The target was L-asparaginase from Xanthomonadales, possibly a single domain of it, with this sequence: MNATRQAIAKAMDDSAAAWTAGDLDGFMRLYEDAPTTRYINAHGMVTGYAAIRAAYAPRFSAATGKPMGKLRLELIDVQQLGPQHAFVIGRYHLAQPDGSEATGITTLLFHAHDGQWHIVVDHTS

The starting nanobody, numbered sequentially along its chain, was: QVQLVESGGGLVQAGGSLRLSCAASGSIASFIMLGWYRQAPGKQRELVAAIFSDGTIEYADSVKGRFTLSRDNAKNTVYLQMNSLKPEDTAVYYCNVIYGRQYWGQGTQVTVSS

Predicted complex (target, then binder):
Amino acid sequence: MNATRQAIAKAMDDSAAAWTAGDLDGFMRLYEDAPTTRYINAHGMVTGYAAIRAAYAPRFSAATGKPMGKLRLELIDVQQLGPQHAFVIGRYHLAQPDGSEATGITTLLFHAHDGQWHIVVDHTS
Amino acid sequence: QVQLVESGGGLVQAGGSLRLSCAASGSIASFIMLGWYRQAPGKQRELVAAIFSDGTIEYADSVKGRFTLSRDNAKNTVYLQMNSLKPEDTAVYYCNVIYGRQYWGQGTQVTVSS
């Protein structure tokens, strides 16, 4: 529990810092690089790491003129389901330059390779 | 709401076999996790076997090679085939399904006599 929670918290923190820094590759490192990896939100479902990356890529483009904002990922609950899988509930906080904040619940399934935890299902509202 | 009903538990001699079934009242096609946990008296509930939405199947080390997890999506049923049973496998076995919420069955007793 404690070691798994700490490893997942670090992976989530690193990804949030990468978002804030405009580093798409660093942000995407949290996701499992597999064709089965899924991202789900209110608009639909994206399947596959490459498709998820492509969906995020415009947001990281300087051509948008939109700053990234400061992302923080709050870890609410971690339930280890087995040696290599954990179910996570978190909350994202995106502080935008205009003073507003976007927030929502994220529900994540993580899979471990060699002690490195990656998202295989991301359902973010 | 998903309701889970386990069956197939009972008393068996060491070396014997049992097949546990878990019938779900709703569809299990869009699952995050399907599997079985067990709890022996005085012990914490532990994973026995599970299939995850990424296609990975995990087994507890103590059951690898003896237990096989399978499912029938048309029947919304998850199975645990338990072979070469040992007294150490004695426990209440719980079906567990996750897809938005976590659902548990009420458990089925497996008792392996030596």

Nothing was tested at the bench, so all structures and effects on binding are a model's predictions.

The first candidate combined F52L and D54G in CDR2 and was predicted to weaken binding. In the starting nanobody, Phe52 lay against the target's Leu81, His85 and Leu109, while the nanobody's Asp54 hydrogen-bonded to that same histidine and touched target Val120. Leucine lacks the flat aromatic face, and glycine has no side chain to offer. The variant could not be placed reliably on the target, and the two mutations could not be judged separately.

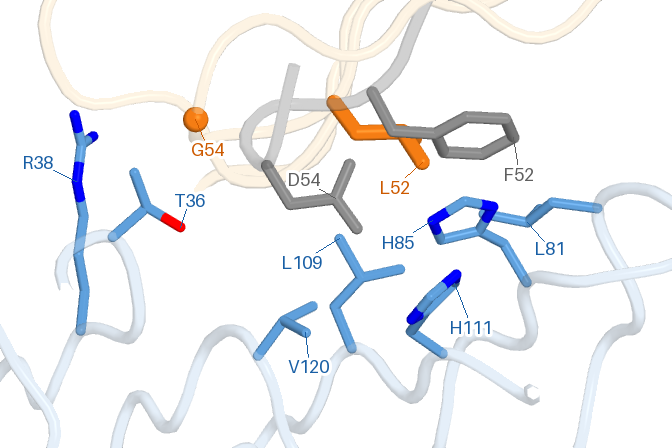
F52L and D54G near target Leu81, His85, Leu109 and Val120, with old side chains in gray, new ones in orange and target residues in blue. These views use one predicted model apiece and draw its polar contacts as dashes; some don't hold up in repeat predictions, and the text doesn't count them.

E58K, also in CDR2, was predicted to weaken binding relative to the starting design. The nanobody's Glu58 had rested against the target's Gly82, Gln84 and His85, hydrogen-bonding to the Gln84 backbone and to His85. With lysine there was no trustworthy binding mode. A long, positively charged side chain may have been a poor match for a site that had accommodated a carboxylate.

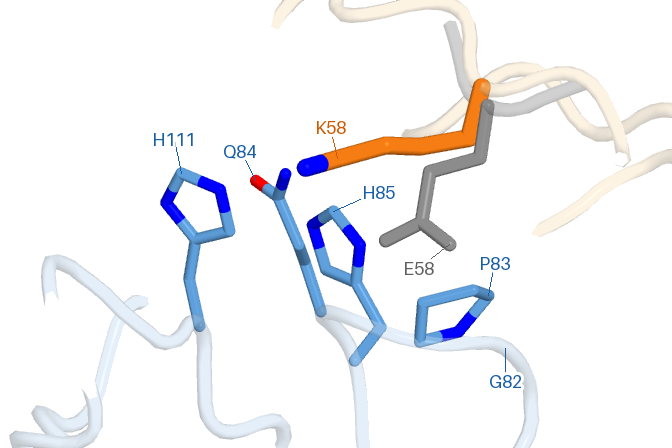
E58K laid onto the earlier design's pose, beside target Gly82, Gln84 and His85.

In CDR1, I32Y was predicted to strengthen binding. Isoleucine had reached only the target's Leu109, whereas tyrosine spread across target Phe87, Thr107, Leu109 and Val121 and hydrogen-bonded to Thr107. These strand residues form a largely nonpolar patch with a hydroxyl in it, which probably suited a broad ring with a polar tip. A hydrogen bond from the nanobody's Ser53 to target Arg38 disappeared, but the trade was favorable, and this candidate became the running best.

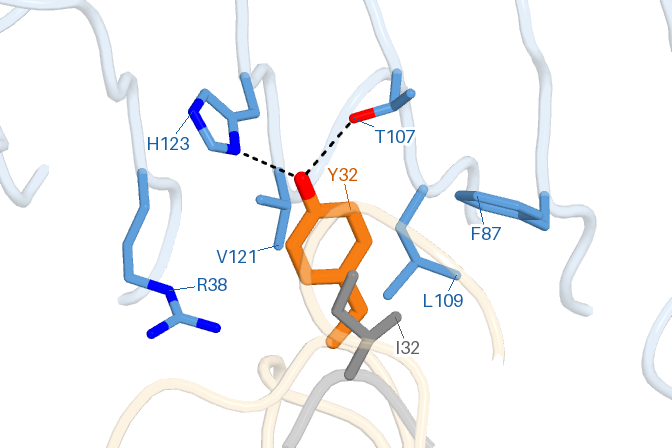
I32Y among target Phe87, Thr107, Leu109 and Val121.

Pairing E58N with the CDR3 mutation Q102L on that background was predicted to weaken binding. The shorter asparagine gave up the glutamate's hydrogen bonds and only grazed the target's Gly82, Pro83 and His85. The nanobody's Leu102 found target Phe87 but could not make the glutamine's hydrogen bond to target Gln79. Nearby, the nanobody's Asp54 lost its contacts with target His111 and Val120, and its Thr56 went from hydrogen-bonding with target His85 to simply leaning on it. The lost polar contacts may have outweighed the new greasy one, though either mutation could have been responsible.

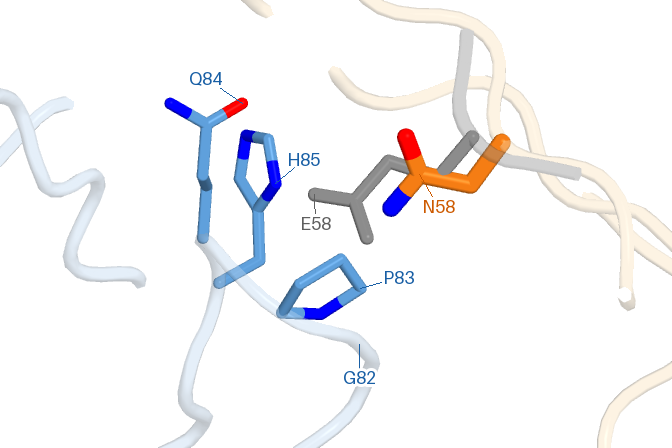
E58N beside target Gly82, Pro83, Gln84 and His85.

The next candidate carried F31K and Y32H, and binding was predicted to weaken sharply. The nanobody's Phe31 had bonded to target Arg38 through its backbone, which lysine could in principle also do, though it would bring a positive charge near the arginine. Histidine at position 32 is smaller and more polar than the tyrosine that had covered the target's Phe87, Leu109 and Val121. Both were plausible liabilities, but the complex was too uncertain to tell them apart.

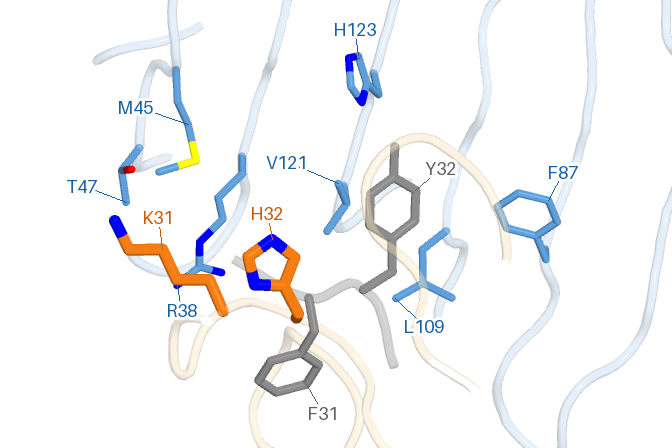
F31K and Y32H near target Arg38, Phe87, Leu109 and Val121.

E58L on its own was predicted to weaken binding compared with the running best. Leucine only brushed the target's Leu81, Gly82 and Pro83, and its side chain could not replace the glutamate's hydrogen bonds to target Gln84 and His85. Other hydrogen bonds went too: from the nanobody's framework Tyr37 to the backbone of target Leu81, and from its Asp54 and Thr56 to target His111 and His85, respectively. A purely nonpolar side chain seemed to gain little against this loop.

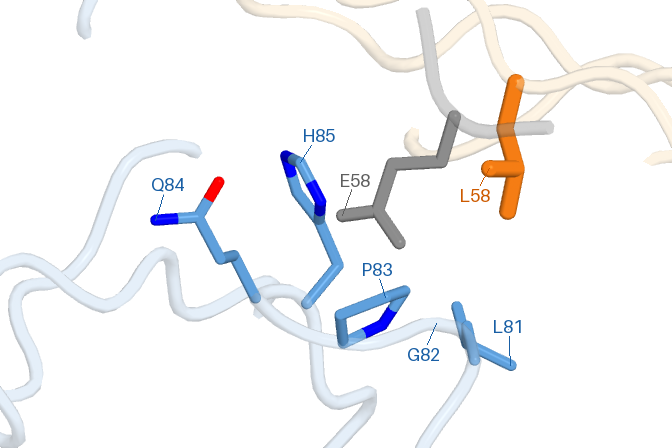
E58L next to target Leu81, Gly82, Pro83 and His85.

A large weakening of binding was predicted for F52L alone. With the phenylalanine's contacts to target Leu81, His85 and Leu109 disturbed, the nanobody no longer settled into a dependable position. Leucine is also hydrophobic, so greasiness was evidently not enough. The ring's size and flat shape were probably what let it lie against both target leucines and the histidine.

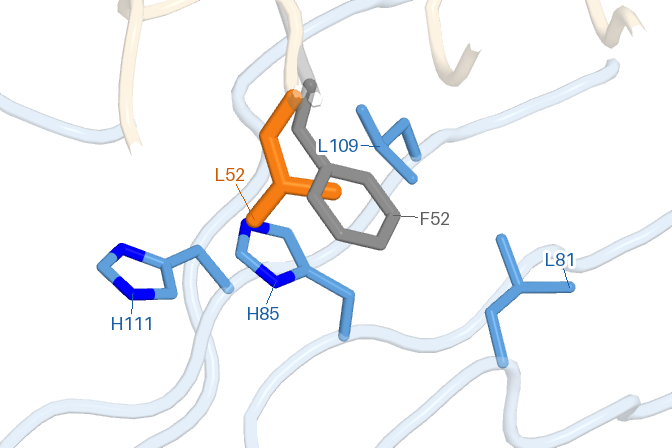
F52L laid onto the earlier design's pose, with target Leu81, His85 and Leu109.

E58T left predicted binding essentially unchanged and was not carried forward. Threonine sat against the target's Pro83 and made none of the glutamate's hydrogen bonds, and the nanobody's Tyr37, Asp54 and Thr56 lost the same bonds as with E58L. In exchange, its Tyr32 reached target Leu108 and its Thr56 rested on target His85. The contacts did not fully explain why threonine fared better than leucine, but the glutamate's bonds were apparently not indispensable.

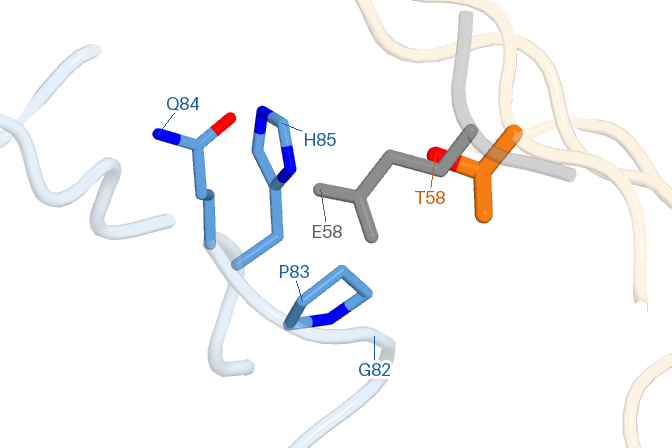
E58T beside target Gly82, Pro83, Gln84 and His85.

Together, S30N in CDR1 and D54Q in CDR2 were predicted to strengthen binding. The nanobody's Asn30 kept the serine's backbone hydrogen bond to target Arg38, added a side-chain bond to it and touched target Met45. Its Gln54 preserved what aspartate had done, bonding to target His85 and His111 and contacting Val120, so a negative charge did not appear necessary there. The nanobody's Thr56 and Glu58 settled against target His85, although Thr56 lost its hydrogen bond, as did the nanobody's Gln102 with target Gln79. The added contacts pointed toward position 30, but neither mutation was tested alone, and both entered the new running best.

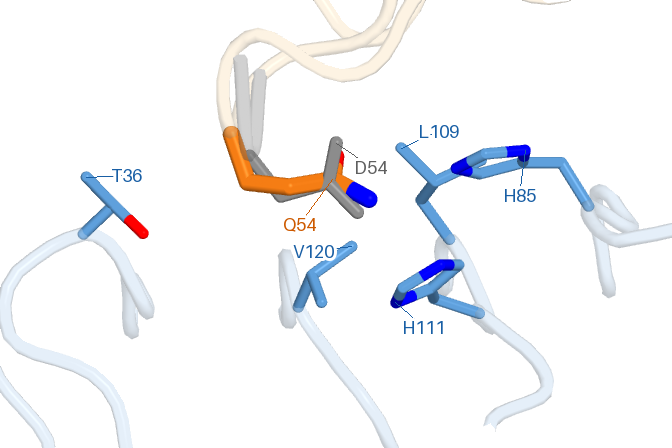
D54Q near target His85, His111 and Val120.

With A29S in CDR1, binding was predicted to stay about the same. Neither alanine nor serine made a lasting contact with the target, so the added hydroxyl presumably had no partner there. The running best was retained.

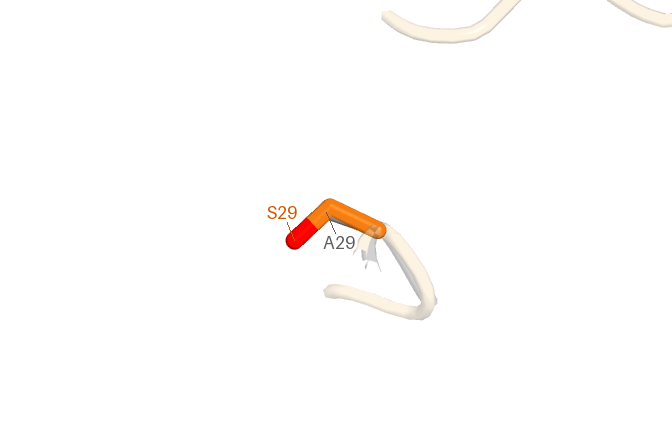
A29S, with no target residue close enough to be drawn.

A candidate combining A29S, T56I and Y99L was predicted to strengthen binding substantially. In CDR2, threonine had touched only the target's His85, while Ile56 lay against both His85 and His111, plausibly because a larger nonpolar side chain could cover more of the histidine rings. The nanobody's Ser29 just skimmed target Arg38, and its position 99, in CDR3, made no persistent contact as either tyrosine or leucine. Its Gln102 regained the bond to target Gln79, while its Gln54 lost the one to target His111. Since A29S alone had been neutral, T56I offered the most direct explanation, but an indirect effect of Y99L or of the combination remained possible. All three were carried forward in the running best.

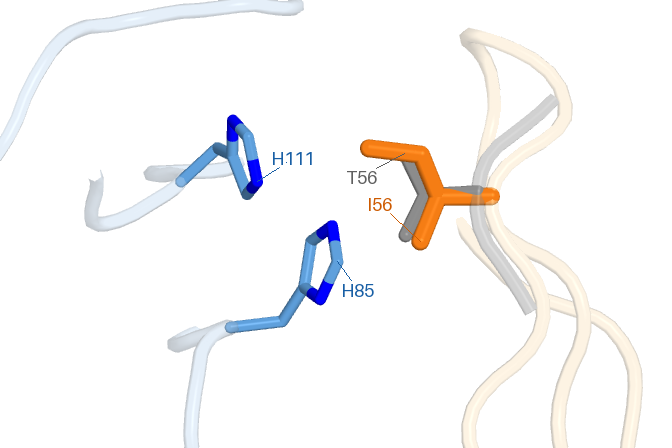
T56I beside target His85 and His111.

For F31Y with F52L, the prediction was much weaker binding. The nanobody's position 31 had engaged target Arg38 through the backbone, which tyrosine need not disturb, but position 52 again lost the ring that had faced target Leu81, His85 and Leu109. No convincing complex emerged. F52L had been damaging alone and could have accounted for this, leaving the effect of F31Y unknown.

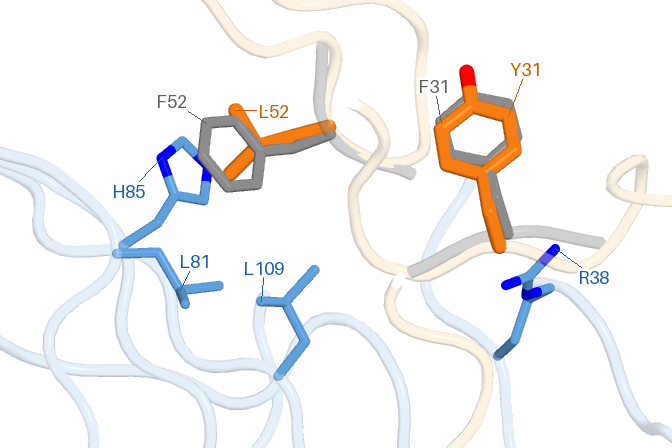
F31Y and F52L laid onto the earlier design's pose, near target Arg38, Leu81, His85 and Leu109.

F52V together with G100R was predicted to weaken binding greatly. Valine offered even less surface than leucine to the target's Leu81, His85 and Leu109. In the nanobody's CDR3, Gly100 had been in glancing contact with target Phe87 and Thr107, where a bulky, charged arginine might have been hard to accommodate. The variant's placement was uncertain, so neither explanation could be checked.

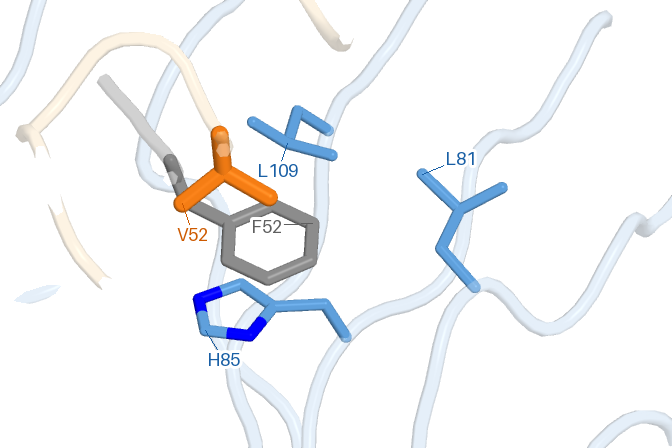
F52V with target Leu81, His85 and Leu109.

Binding was predicted to weaken markedly with F52T and Q102A. Threonine put a small polar group where phenylalanine had met the target's Leu81 and Leu109, and alanine removed the amide that had bonded to target Gln79. The model found no reliable arrangement for the complex. An earlier candidate had improved despite losing the Gln79 bond, which made the missing ring the likelier cause.

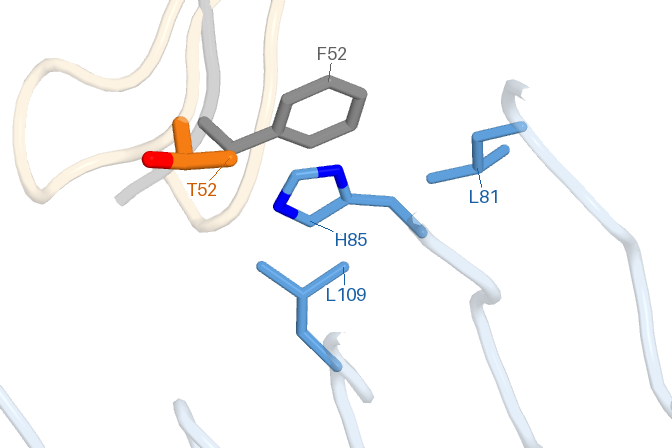
F52T laid onto the earlier design's pose, near target Leu81, His85 and Leu109.

The combination of N30E and E58L was predicted to weaken binding severely. In the running best, the nanobody's Asn30 held target Arg38 only through its backbone, and its Glu58 bonded to target Gln84 and His85. Glutamate at position 30 might have been expected to pair with the arginine, but no well-defined complex was obtained. E58L had already been unfavorable alone, and how much N30E added was unclear.

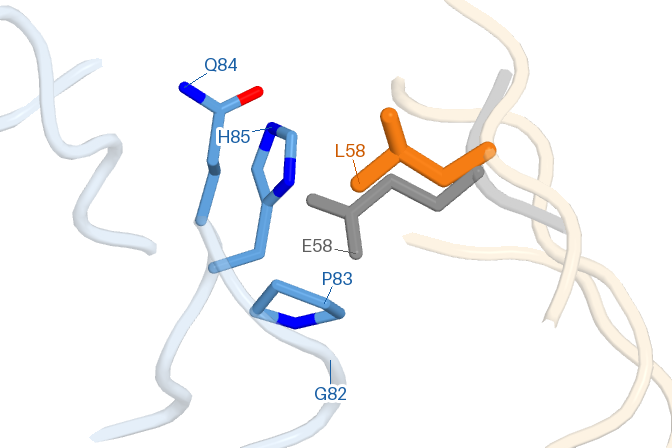
E58L laid onto the earlier design's pose, beside target Gly82, Gln84 and His85.

F52L was then tried by itself on the current running best, and was predicted to weaken binding by a wide margin. Once more, the nanobody had no secure position without the ring against target Leu81, His85 and Leu109. The mutations accumulated elsewhere had apparently not relieved its dependence on this phenylalanine.

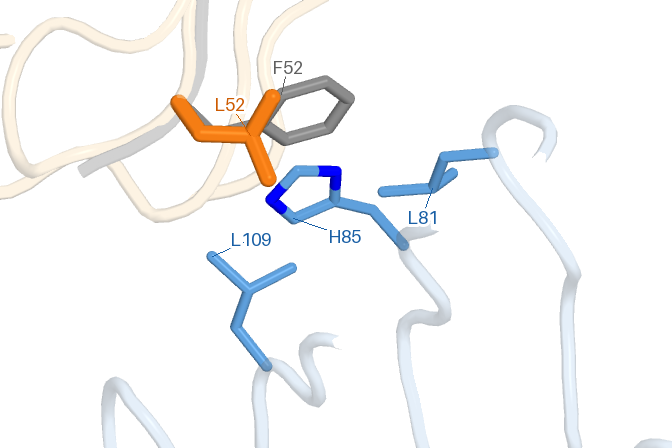
F52L laid onto the earlier design's pose, among target Leu81, His85 and Leu109.

F52W was predicted to weaken binding considerably. Tryptophan kept the phenylalanine's contacts with target Leu81, His85 and Leu109, and even added a hydrogen bond to His85. The losses were around it: the nanobody's Tyr32 no longer lay against target Thr107, its Met33 left target Leu81, and its Gln54 left target Val120. The larger ring may have propped the surfaces apart, suggesting that this site needed the right size as well as aromatic character.

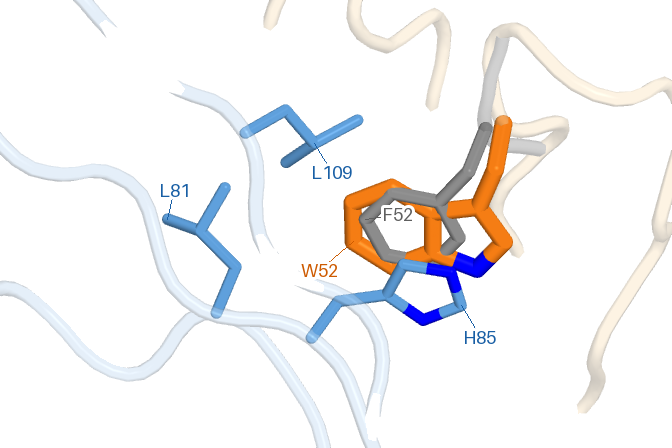
F52W against target Leu81, His85 and Leu109.

Y32N with Q54G was predicted to weaken binding steeply. Of the tyrosine's contacts with target Phe87, Thr107, Leu108, Leu109 and Val121, asparagine retained only Val121, and the hydrogen bond to Thr107 was gone. Glycine at the nanobody's position 54 gave up target His85 and Val120 for a faint contact with target Thr36, and the bond from the nanobody's Gln102 to target Gln79 also vanished. Both mutations stripped away interface, and probably both contributed.

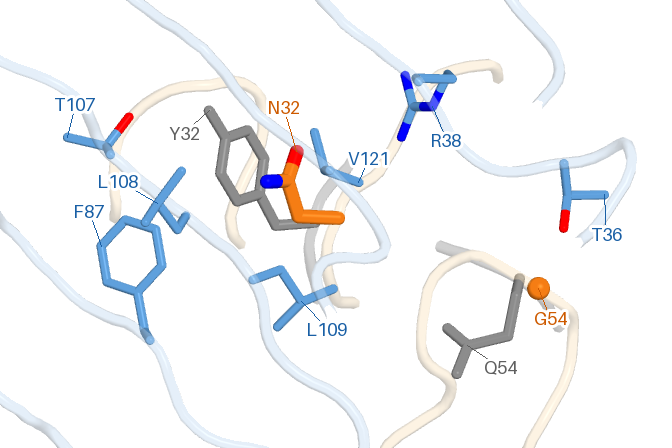
Y32N and Q54G near target Thr36, Phe87, Thr107, Leu109 and Val121.

The best design overall carried A29S, S30N, I32Y, D54Q, T56I and Y99L. It had a confidently modelled interface and was predicted to bind much more strongly than the starting nanobody.

Its sequence was: QVQLVESGGGLVQAGGSLRLSCAASGSISNFYMLGWYRQAPGKQRELVAAIFSQGIIEYADSVKGRFTLSRDNAKNTVYLQMNSLKPEDTAVYYCNVILGRQYWGQGTQVTVSS

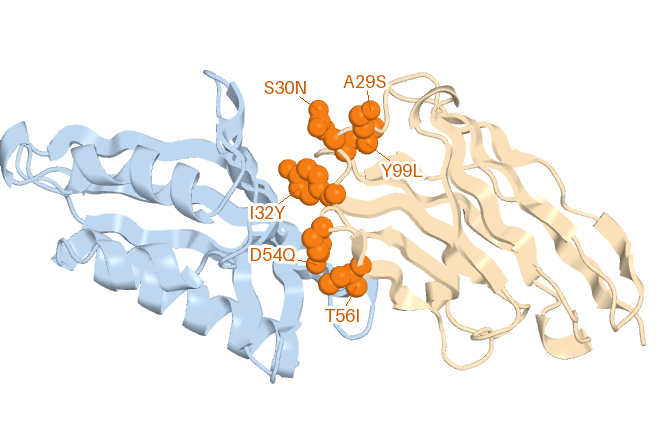
The whole final complex, with the target in pale blue, the nanobody in pale orange and side chains that differ from the start as orange spheres.

On this target, the predictions favored well-fitted aromatic rings over the nonpolar strand surface. The nanobody's position 52 wanted phenylalanine against target Leu81, His85 and Leu109, and its position 32 did best with tyrosine, covering target Phe87, Leu109 and Val121 while bonding to Thr107. The nanobody's Met33, Tyr37 and Ile98, which were never varied, also engaged target Leu81.

Around the target's His85, the favored nanobody had a hydrogen-bonding glutamine at 54, a nonpolar isoleucine at 56 that also reached target His111, and glutamate at 58, where threonine was tolerated in an earlier background. The backbone of its residues 30 and 31 held target Arg38, and its Gln102 bonded to target Gln79. The predictions argued against smaller or larger replacements at 52 and against lysine or leucine at 58. Less certainly, because these came only in combinations, they disfavored smaller polar residues at 32, glycine at 54 and asparagine at 58.